The starting design is an antibody Fv, made of heavy (HC) and light (LC) variable domains, set against a TPR repeat protein from Shewanella, or possibly one domain of it.

Target: MQLNGDEMENWQQLMNSGNQHFKEAAWLDAQYCYQQAVSLIENEWSHQLSDRELLFAWIAGMHNLAHLYESQHQSEMALHYLKHAHKQVQTLSADDSVCAEVRSSAFNSLSLTIPPLLDFAKRHPICDDCVSALEDTAASLGGQSSALH

Starting design: VH: DVQLQESGPSLVKPSQTLSLTCSVTGDSVRRGSLSWIRKFPGNRLEYMGYVFFRLIPEYNPSLKSRISITRDTSKNQYYLDLNSVTTEDTATYYCANRNTDYWGQGTLVTVSA VL: DIVLTQSPATLSVTPGNSVSLSCRASQSVFHNLHWYQQKSHESPRLLIKYTVYRESGIPSRFRGRGRGTRFRLSINSVETEDFGMYFCQQSQFFPYTFGGGTKLEIK

Co-folded model of the target and the binder:
């Protein structure tokens, strides 16, 4: 795929192109598309922190990059992106300087960032304390999410 | 396009705090993150750190106890504070967006007694 | 930290000839290797991201290649505007690091 310098690409188009390249095993093109999509999402999200679609898209971008790296046997980089997604969302969920809506949306999104880390831990060793912390947080989400049933 | 411009003192005494401002302008791109990079005499570049909108700064471990990167979104400004400077901190300081495709003009800071 | 070693330190060339600049990483950076140009009294200018992708406005005579630990920047038919410093930079692991630079100068 070729992008000209003046062409306006939205992040949805880039994410879809990345997914297509991934299916074709065009790893460099997939990575480039995902990185460009994430950059656009981050720029837009920084000014609309309460936009849940952008938050979910950002998490998806991080997970797409992690999956891409794992598919190329770069498990250390895969873990980096999974942990980055989780750490950022976790930090946002506890940030007193943002409104409660943003904190609550981030907290609920931990249900998206924790399972891929636990699944990764099944395939690749990570520290026992790290796994325990994730499992404790997941149990906490289960209790709080059940209040919404 | 985005425009970045560094400002601050050109001369700082050893043991003081070096404080720089990066001003961001441009209507077509909104800023969520910013990096500070410095270039020493002899053309060595060092990535100092970045801030990702308002959440998590990442600092070069070699600077972690001395560096602070902050921002004021109402002014579209980012700030670099480097404490306890020595002559080894003499460099041209640049701000750049996180992806480093837009750079400021740079500002030379000399640390001298 | 990942050390990037650029060679040669200085490269003298007559305009019209082609050159190739080397960047070697102390450990794999996959494709997360970027090239910058810096002319005298100017800020660094991003030329190529992710080993091969030219930035908007960069002439096609600039081409990048490589993977893992070994990378090259080629400039076909060097023009007088191309003289200056060239840096590689990796973004695989923080802190991101730069190479020591190659000075491209007129022969």

Numbering is sequential along each chain rather than by an antibody scheme. Binder residues carry HC or LC; all others belong to the target.

The Fv lies across a mostly helical surface. In CDR-H2, HC Phe52 and HC Phe53 rest against Trp45. In CDR-H3, HC Arg98 forms a salt bridge with Glu42, and HC Asn99 hydrogen-bonds to Ser39. The light chain covers Leu28, Gln31, Tyr32, Tyr69 and Met77, largely with aromatic side chains.

Every structure and outcome here is a computer prediction, not a measurement. Each trial is compared with the template, the best design so far.

## Trial 1: HC R30G and R31G

What happens when HC R30G and R31G remove two arginines from CDR-H1?

Result: The pair is expected to help, and becomes the template. Both arginines only graze His47, with HC Arg31 also brushing Asn43 and Ser46; the glycines just skim Ser46. Shedding long, charged side chains that do little may let the loop settle, though neither change is tested alone. LC Val52 loses contact with Leu28.

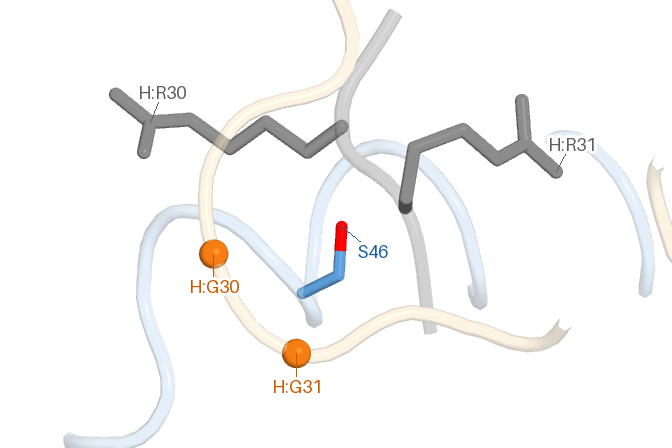
HC R30G and R31G near Ser46, with the old binder laid onto the new pose, old side chains in gray, new residues in orange and the target in blue. Only one of the repeated predictions is pictured each time, with dashes for its possible hydrogen bonds; the text goes by what most predictions agree on, which may be fewer bonds.

## Trial 2: HC F53Y

How does HC F53Y, which adds a hydroxyl to a CDR-H2 ring, affect the interface?

Result: It is predicted to diminish binding, so the template stands. HC Phe53 lies against Trp45, Ser46 and Gln88, whereas the tyrosine meets Ser46 and Leu49. A new backbone hydrogen bond from HC Gly31 to Asn43 does not compensate. The longer, more polar side chain may fit this partly hydrophobic site less well.

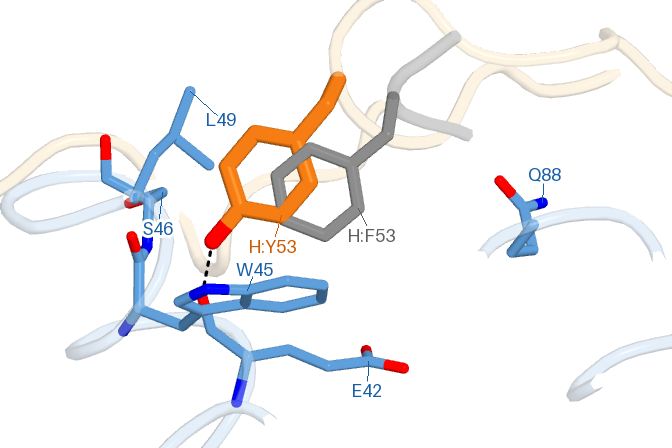
HC F53Y with Glu42, Trp45, Ser46, Leu49 and Gln88.

## Trial 3: HC S28V and F53Y

What if HC S28V accompanies HC F53Y?

Result: The combination is expected to hurt and is dropped. HC Ser28 brushes Asn43 and His47, the valine only Asn43. This time HC Tyr53 keeps Trp45, touches Ser46 and Leu49, and hydrogen-bonds to the backbone of Glu42 and Ser46, though Gln88 is again lost. The added bonds bring no net gain, perhaps because burying a hydroxyl costs it its bonds to water.

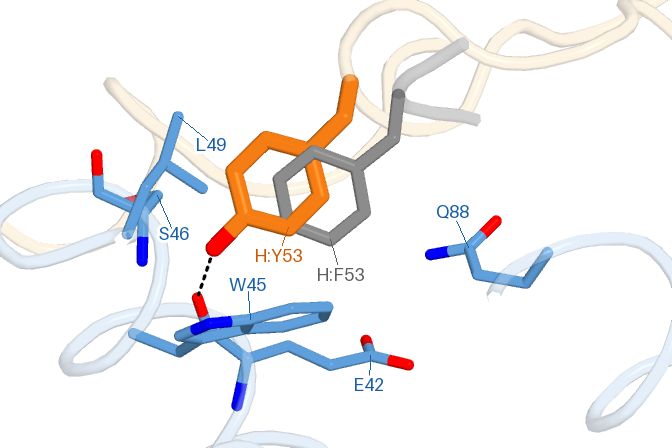
HC F53Y beside Glu42, Trp45, Ser46, Leu49 and Gln88.

## Trial 4: HC F53Y, HC R98F and LC F30L

How do HC F53Y, HC R98F and LC F30L fare together?

Result: Predicted binding falls sharply, and none is kept. HC Tyr53 retains only Ser46. HC Phe98 gives up the salt bridge to Glu42 and finds no lasting partner, while LC Leu30 adds Tyr69 to the phenylalanine's contact with Gln74. The loss cannot be assigned to any one change.

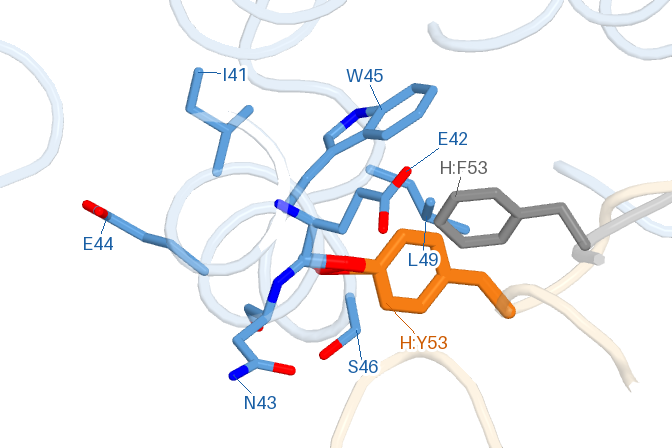
HC F53Y with the target stretch from Ile41 to Ser46, and Leu49.

## Trial 5: HC N99E and LC N32Y

What comes of replacing two asparagines through HC N99E and LC N32Y?

Result: This is expected to hurt badly, and the template stays. HC Asn99 hydrogen-bonds to Ser39 and LC Asn32 to Gln31. With both replaced, the Fv cannot be placed reliably, so new contacts cannot be read. A charge or a bulky ring may be hard to fit where a small amide sits.

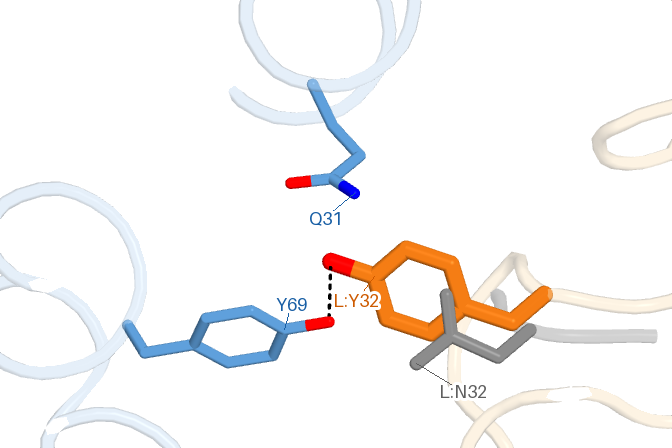
LC N32Y with Gln31 and Tyr69.

## Trial 6: LC N32M and Q92I

What do the hydrophobic changes LC N32M and Q92I do?

Result: They are predicted to diminish binding greatly and are discarded. In the template, LC Asn32 bonds to Gln31, and LC Gln92 bonds to Gln74 while touching Met77. Neither replacement can make those side-chain hydrogen bonds, and the modelled arrangement is again unreliable. Both such trials replace LC Asn32, which suggests, without proving, that it matters.

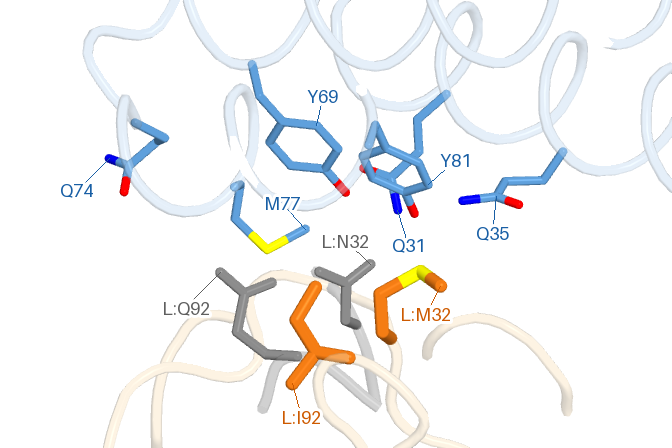
LC N32M and Q92I among Gln31, Gln35, Tyr69, Gln74, Met77 and Tyr81.

## Trial 7: LC H31Y

How does LC H31Y, one ring for another in CDR-L1, compare?

Result: It is predicted to boost binding and joins the template. Both rings lie against Leu28, but tyrosine probably covers that hydrophobic side chain better. Nearby, LC Val52 regains Leu28 and LC Tyr50 gains a hydrogen bond to Gln35.

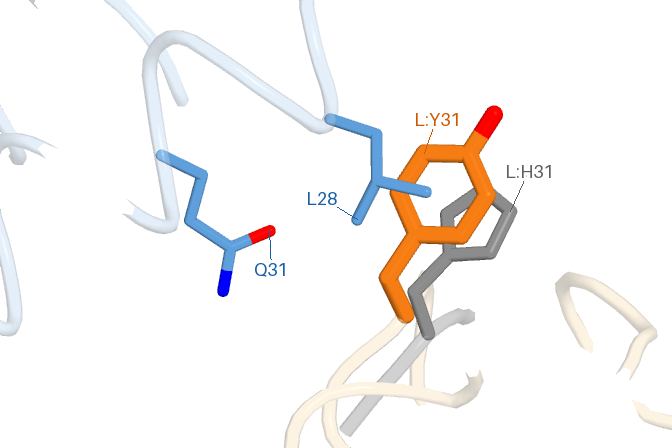
LC H31Y with Leu28 and Gln31.

## Trial 8: HC G30Y, LC R54H and LC Q92L

What is the joint effect of HC G30Y, LC R54H and LC Q92L?

Result: The set is expected to hurt considerably and is not kept. HC Gly30, now hydrogen-bonded to Ser46 through its backbone, gives way to a tyrosine against Leu49. LC Leu92 keeps Met77 but trades the bond to Gln74 for contact with Tyr69, which LC Phe30 loses. LC His54, like the arginine, only grazes the target's N-terminus. The lost bonds or the shuffle at Tyr69 could be responsible.

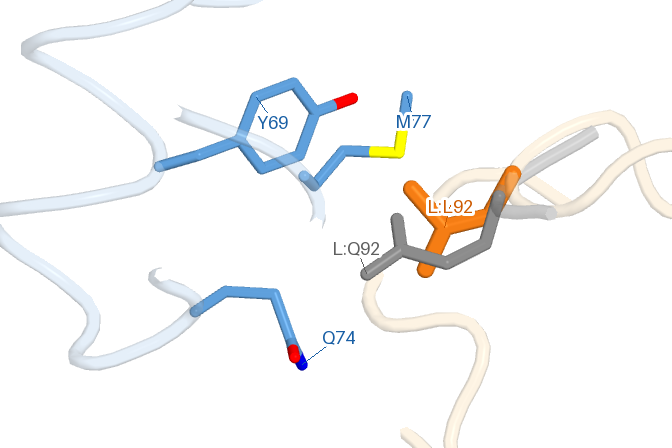
LC Q92L with Tyr69, Gln74 and Met77.

## Trial 9: LC Y31D

What happens when LC Y31D puts an acid beside Leu28?

Result: Predicted binding drops steeply, so the tyrosine stays. The aspartate still touches Leu28, while LC Phe93 loses Glu76. A small, charged group is probably a poor cover for leucine, and the neighbouring Asp29 may repel it.

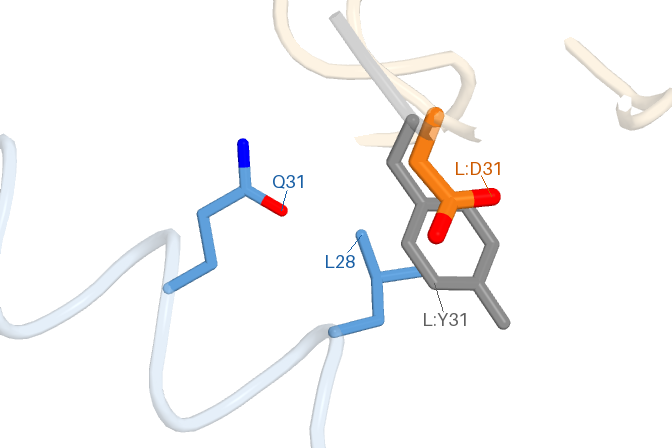
LC Y31D with Leu28 and Gln31.

## Trial 10: LC R54T

Does shortening a CDR-L2 side chain with LC R54T make a difference?

Result: It is expected to be about neutral, and the template is unchanged. LC Arg54 only brushes Gln2 through Gly5, and the threonine has no persistent contact. This fringe of the interface seems to contribute little.

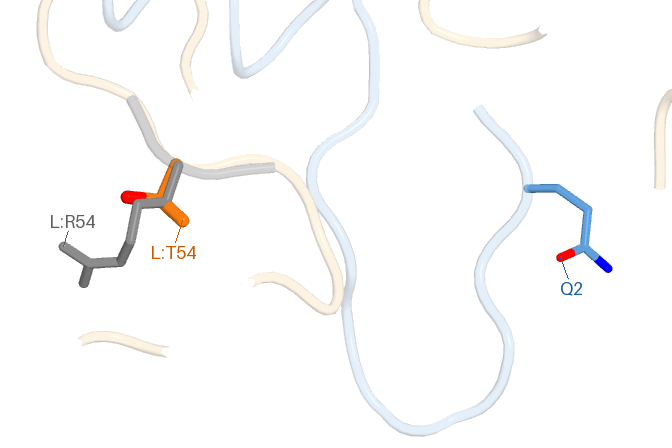
LC R54T with Gln2.

## Trial 11: HC G31K and LC Y31N

How does the design respond to HC G31K with LC Y31N?

Result: The pair is predicted to diminish binding and is set aside. HC Lys31 leans on His47 in place of the glycine's backbone bond to Ser46. LC Asn31 keeps Leu28 and bonds to Gln31, but LC Val52 loses Leu28. CDR-H2 gains contacts with His84, Lys87 and Gln88, to no net benefit. Either restoring a long cation to CDR-H1 or removing the ring from Leu28 could explain the decline.

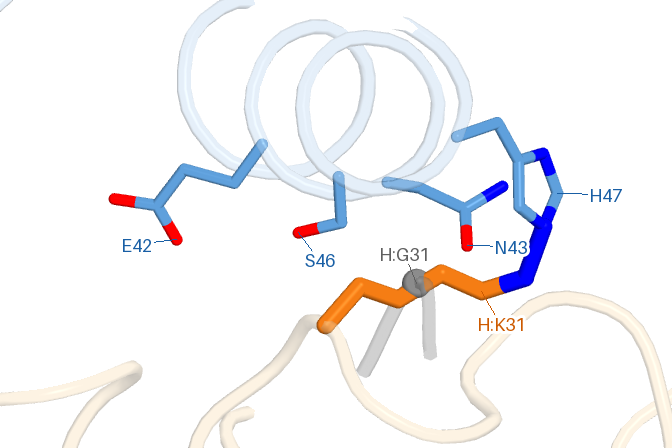
HC G31K with Glu42, Asn43, Ser46 and His47.

## Trial 12: HC F53I, LC F30L and LC Q92G

What follows when HC F53I, LC F30L and LC Q92G shrink three side chains?

Result: Together they are expected to help, and all enter the template. HC Ile53 keeps Ser46 but loses Trp45. LC Leu30 keeps Tyr69, Gln72 and Gln74, loses Gln31 and Leu68, and gains Met77. LC Gly92 gives up the bond to Gln74 and only skims Met77, which LC Phe93 now contacts. The glycine may make room for its neighbours, but the credit cannot be divided.

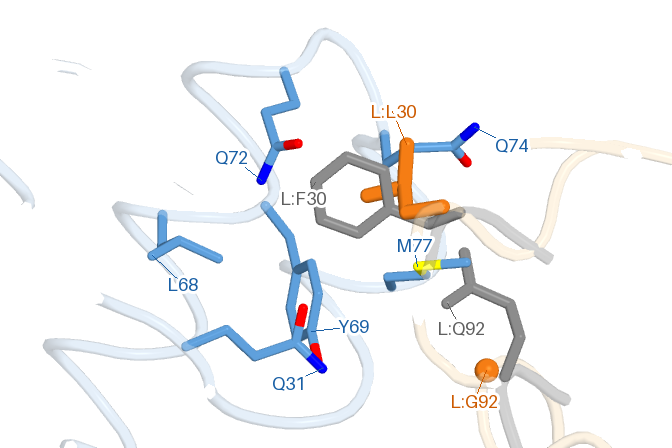
LC F30L and Q92G among Gln31, Leu68, Tyr69, Gln72, Gln74 and Met77.

## Trial 13: HC D27Y and L55F

What do two added rings, HC D27Y and L55F, bring?

Result: They are expected to hurt, and neither is retained. HC Asp27 grazes His47, while the tyrosine holds no contact. HC Leu55 meets Gln88 and Leu92; the phenylalanine keeps Gln88 and swaps Leu92 for Trp45 and Trp58. HC Phe52 loses Gln88, so the new ring may be crowding it.

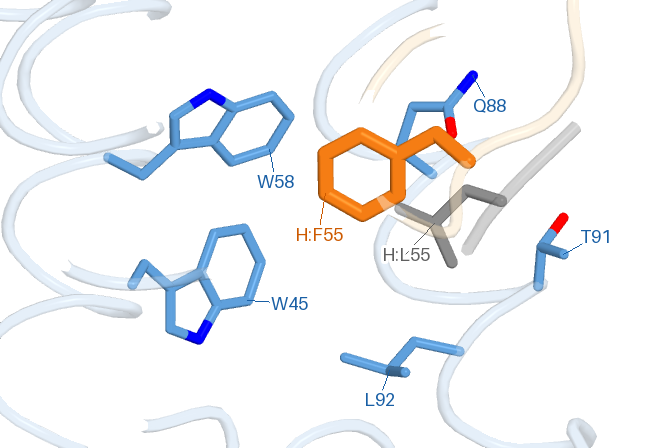
HC L55F with Trp45, Trp58, Gln88, Thr91 and Leu92.

## Trial 14: LC Y50R

What if LC Y50R exchanges a CDR-L2 ring for a positive charge?

Result: This is predicted to diminish binding severely, and the tyrosine remains. LC Tyr50 rests against Tyr32 and Gln35; with arginine, no dependable placement of the Fv emerges. The flat ring likely provides a fit against these uncharged residues that a flexible cation cannot.

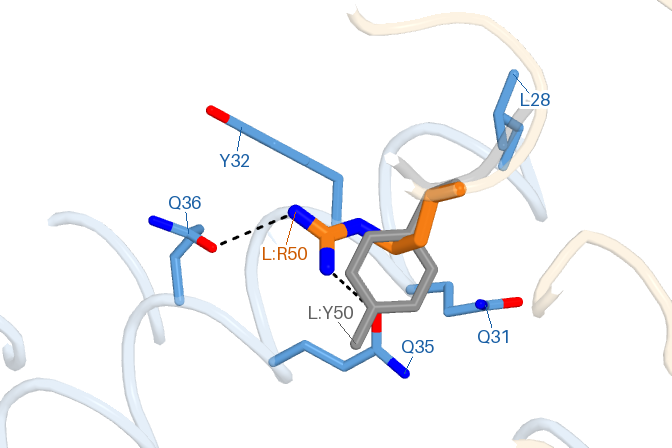
LC Y50R with Leu28, Gln31, Tyr32, Gln35 and Gln36.

## Trial 15: LC L30F

How does LC L30F, a return to the starting residue, fare in this template?

Result: It is predicted to boost binding and is carried forward. The ring keeps the leucine's contacts with Tyr69, Gln72, Gln74 and Met77 and adds Gln31 and Leu68, apparently filling the site better. The Fv also shifts: HC Ile53 reaches Leu49, HC Arg54 moves its hydrogen bond from Ser97 to His47, and HC Leu55 leaves Gln88. The gain in trial 12 therefore probably comes from HC F53I, LC Q92G or both.

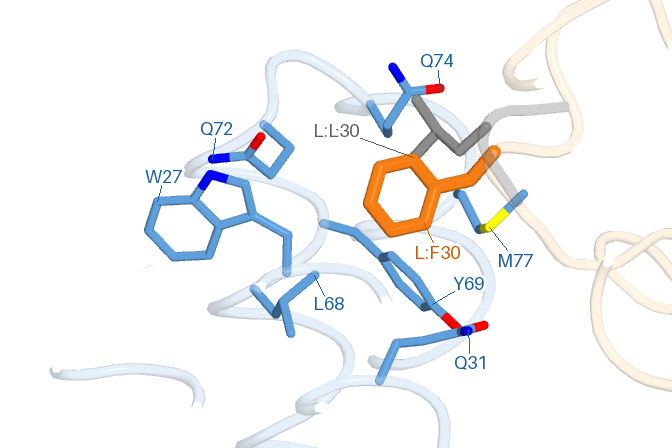
LC L30F among Trp27, Gln31, Leu68, Tyr69, Gln72, Gln74 and Met77.

## Trial 16: HC R98G

What happens when HC R98G removes a charged side chain from CDR-H3?

Result: Predicted binding is essentially unchanged, and the template keeps its arginine. The salt bridge to Glu42 disappears with nothing in its place, as does the bond from HC Arg54 to His47. A salt bridge may only repay the cost of taking its charges out of water, so its loss alone is unlikely to explain trial 4.

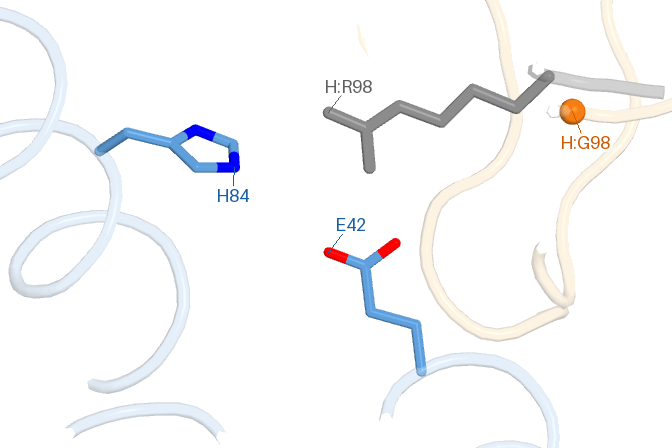
HC R98G with Glu42 and His84.

## Trial 17: LC G92R

What does LC G92R do by placing a long side chain in CDR-L3?

Result: It is expected to hurt greatly and is not adopted. The glycine only skims Met77, His80 and Tyr81, whereas the arginine lies against Met77 and bonds to Gln74, much as the original glutamine does. Across the interface, HC Arg54 loses Ser46 and His47, and HC Leu55 trades Val98 for Gln88. Bulk or charge here may disturb how the whole Fv sits.

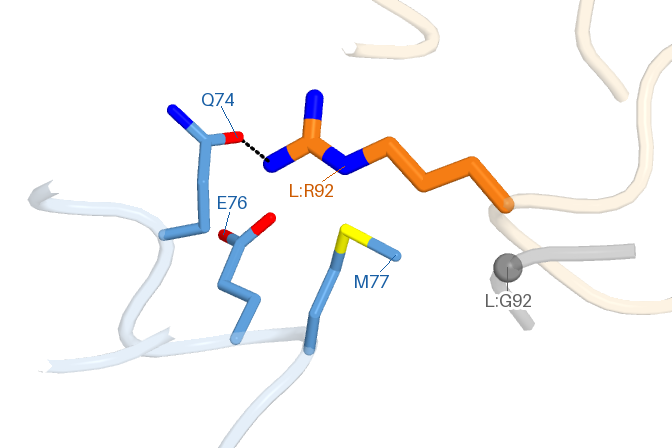
LC G92R with Gln74, Glu76 and Met77.

## What this target wants

The best design comes from trial 15 and carries HC R30G, R31G and F53I with LC H31Y and Q92G. Its modelled interface is confident, and it is predicted to bind far better than the start.

Final design: VH: DVQLQESGPSLVKPSQTLSLTCSVTGDSVGGGSLSWIRKFPGNRLEYMGYVFIRLIPEYNPSLKSRISITRDTSKNQYYLDLNSVTTEDTATYYCANRNTDYWGQGTLVTVSA VL: DIVLTQSPATLSVTPGNSVSLSCRASQSVFYNLHWYQQKSHESPRLLIKYTVYRESGIPSRFRGRGRGTRFRLSINSVETEDFGMYFCQQSGFFPYTFGGGTKLEIK

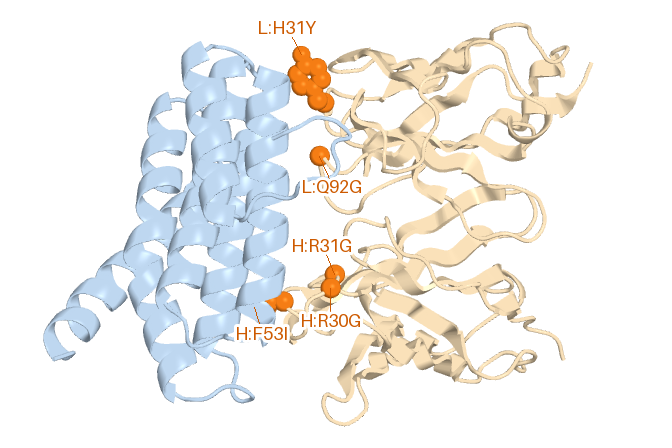
The whole final complex, with the target in pale blue, the binder in pale orange and the side chains that differ from the start as orange spheres.

The predictions most clearly favor light-chain rings: LC Phe30 among Leu68, Tyr69 and Met77, LC Tyr31 over Leu28, and LC Tyr50 against Tyr32 and Gln35. On the heavy chain they favor a hydrophobic CDR-H2, with HC Phe52 and HC Ile53 around Trp45 and no tyrosine at HC 53.

On less direct evidence, they favor glycine at HC 30, HC 31 and LC 92, and keeping the small amides LC Asn32 and HC Asn99 bonded to Gln31 and Ser39. LC Arg54 and the salt bridge from HC Arg98 appear dispensable. The changes predicted to be most costly on their own are aspartate at LC 31 and arginine at LC 50 or LC 92.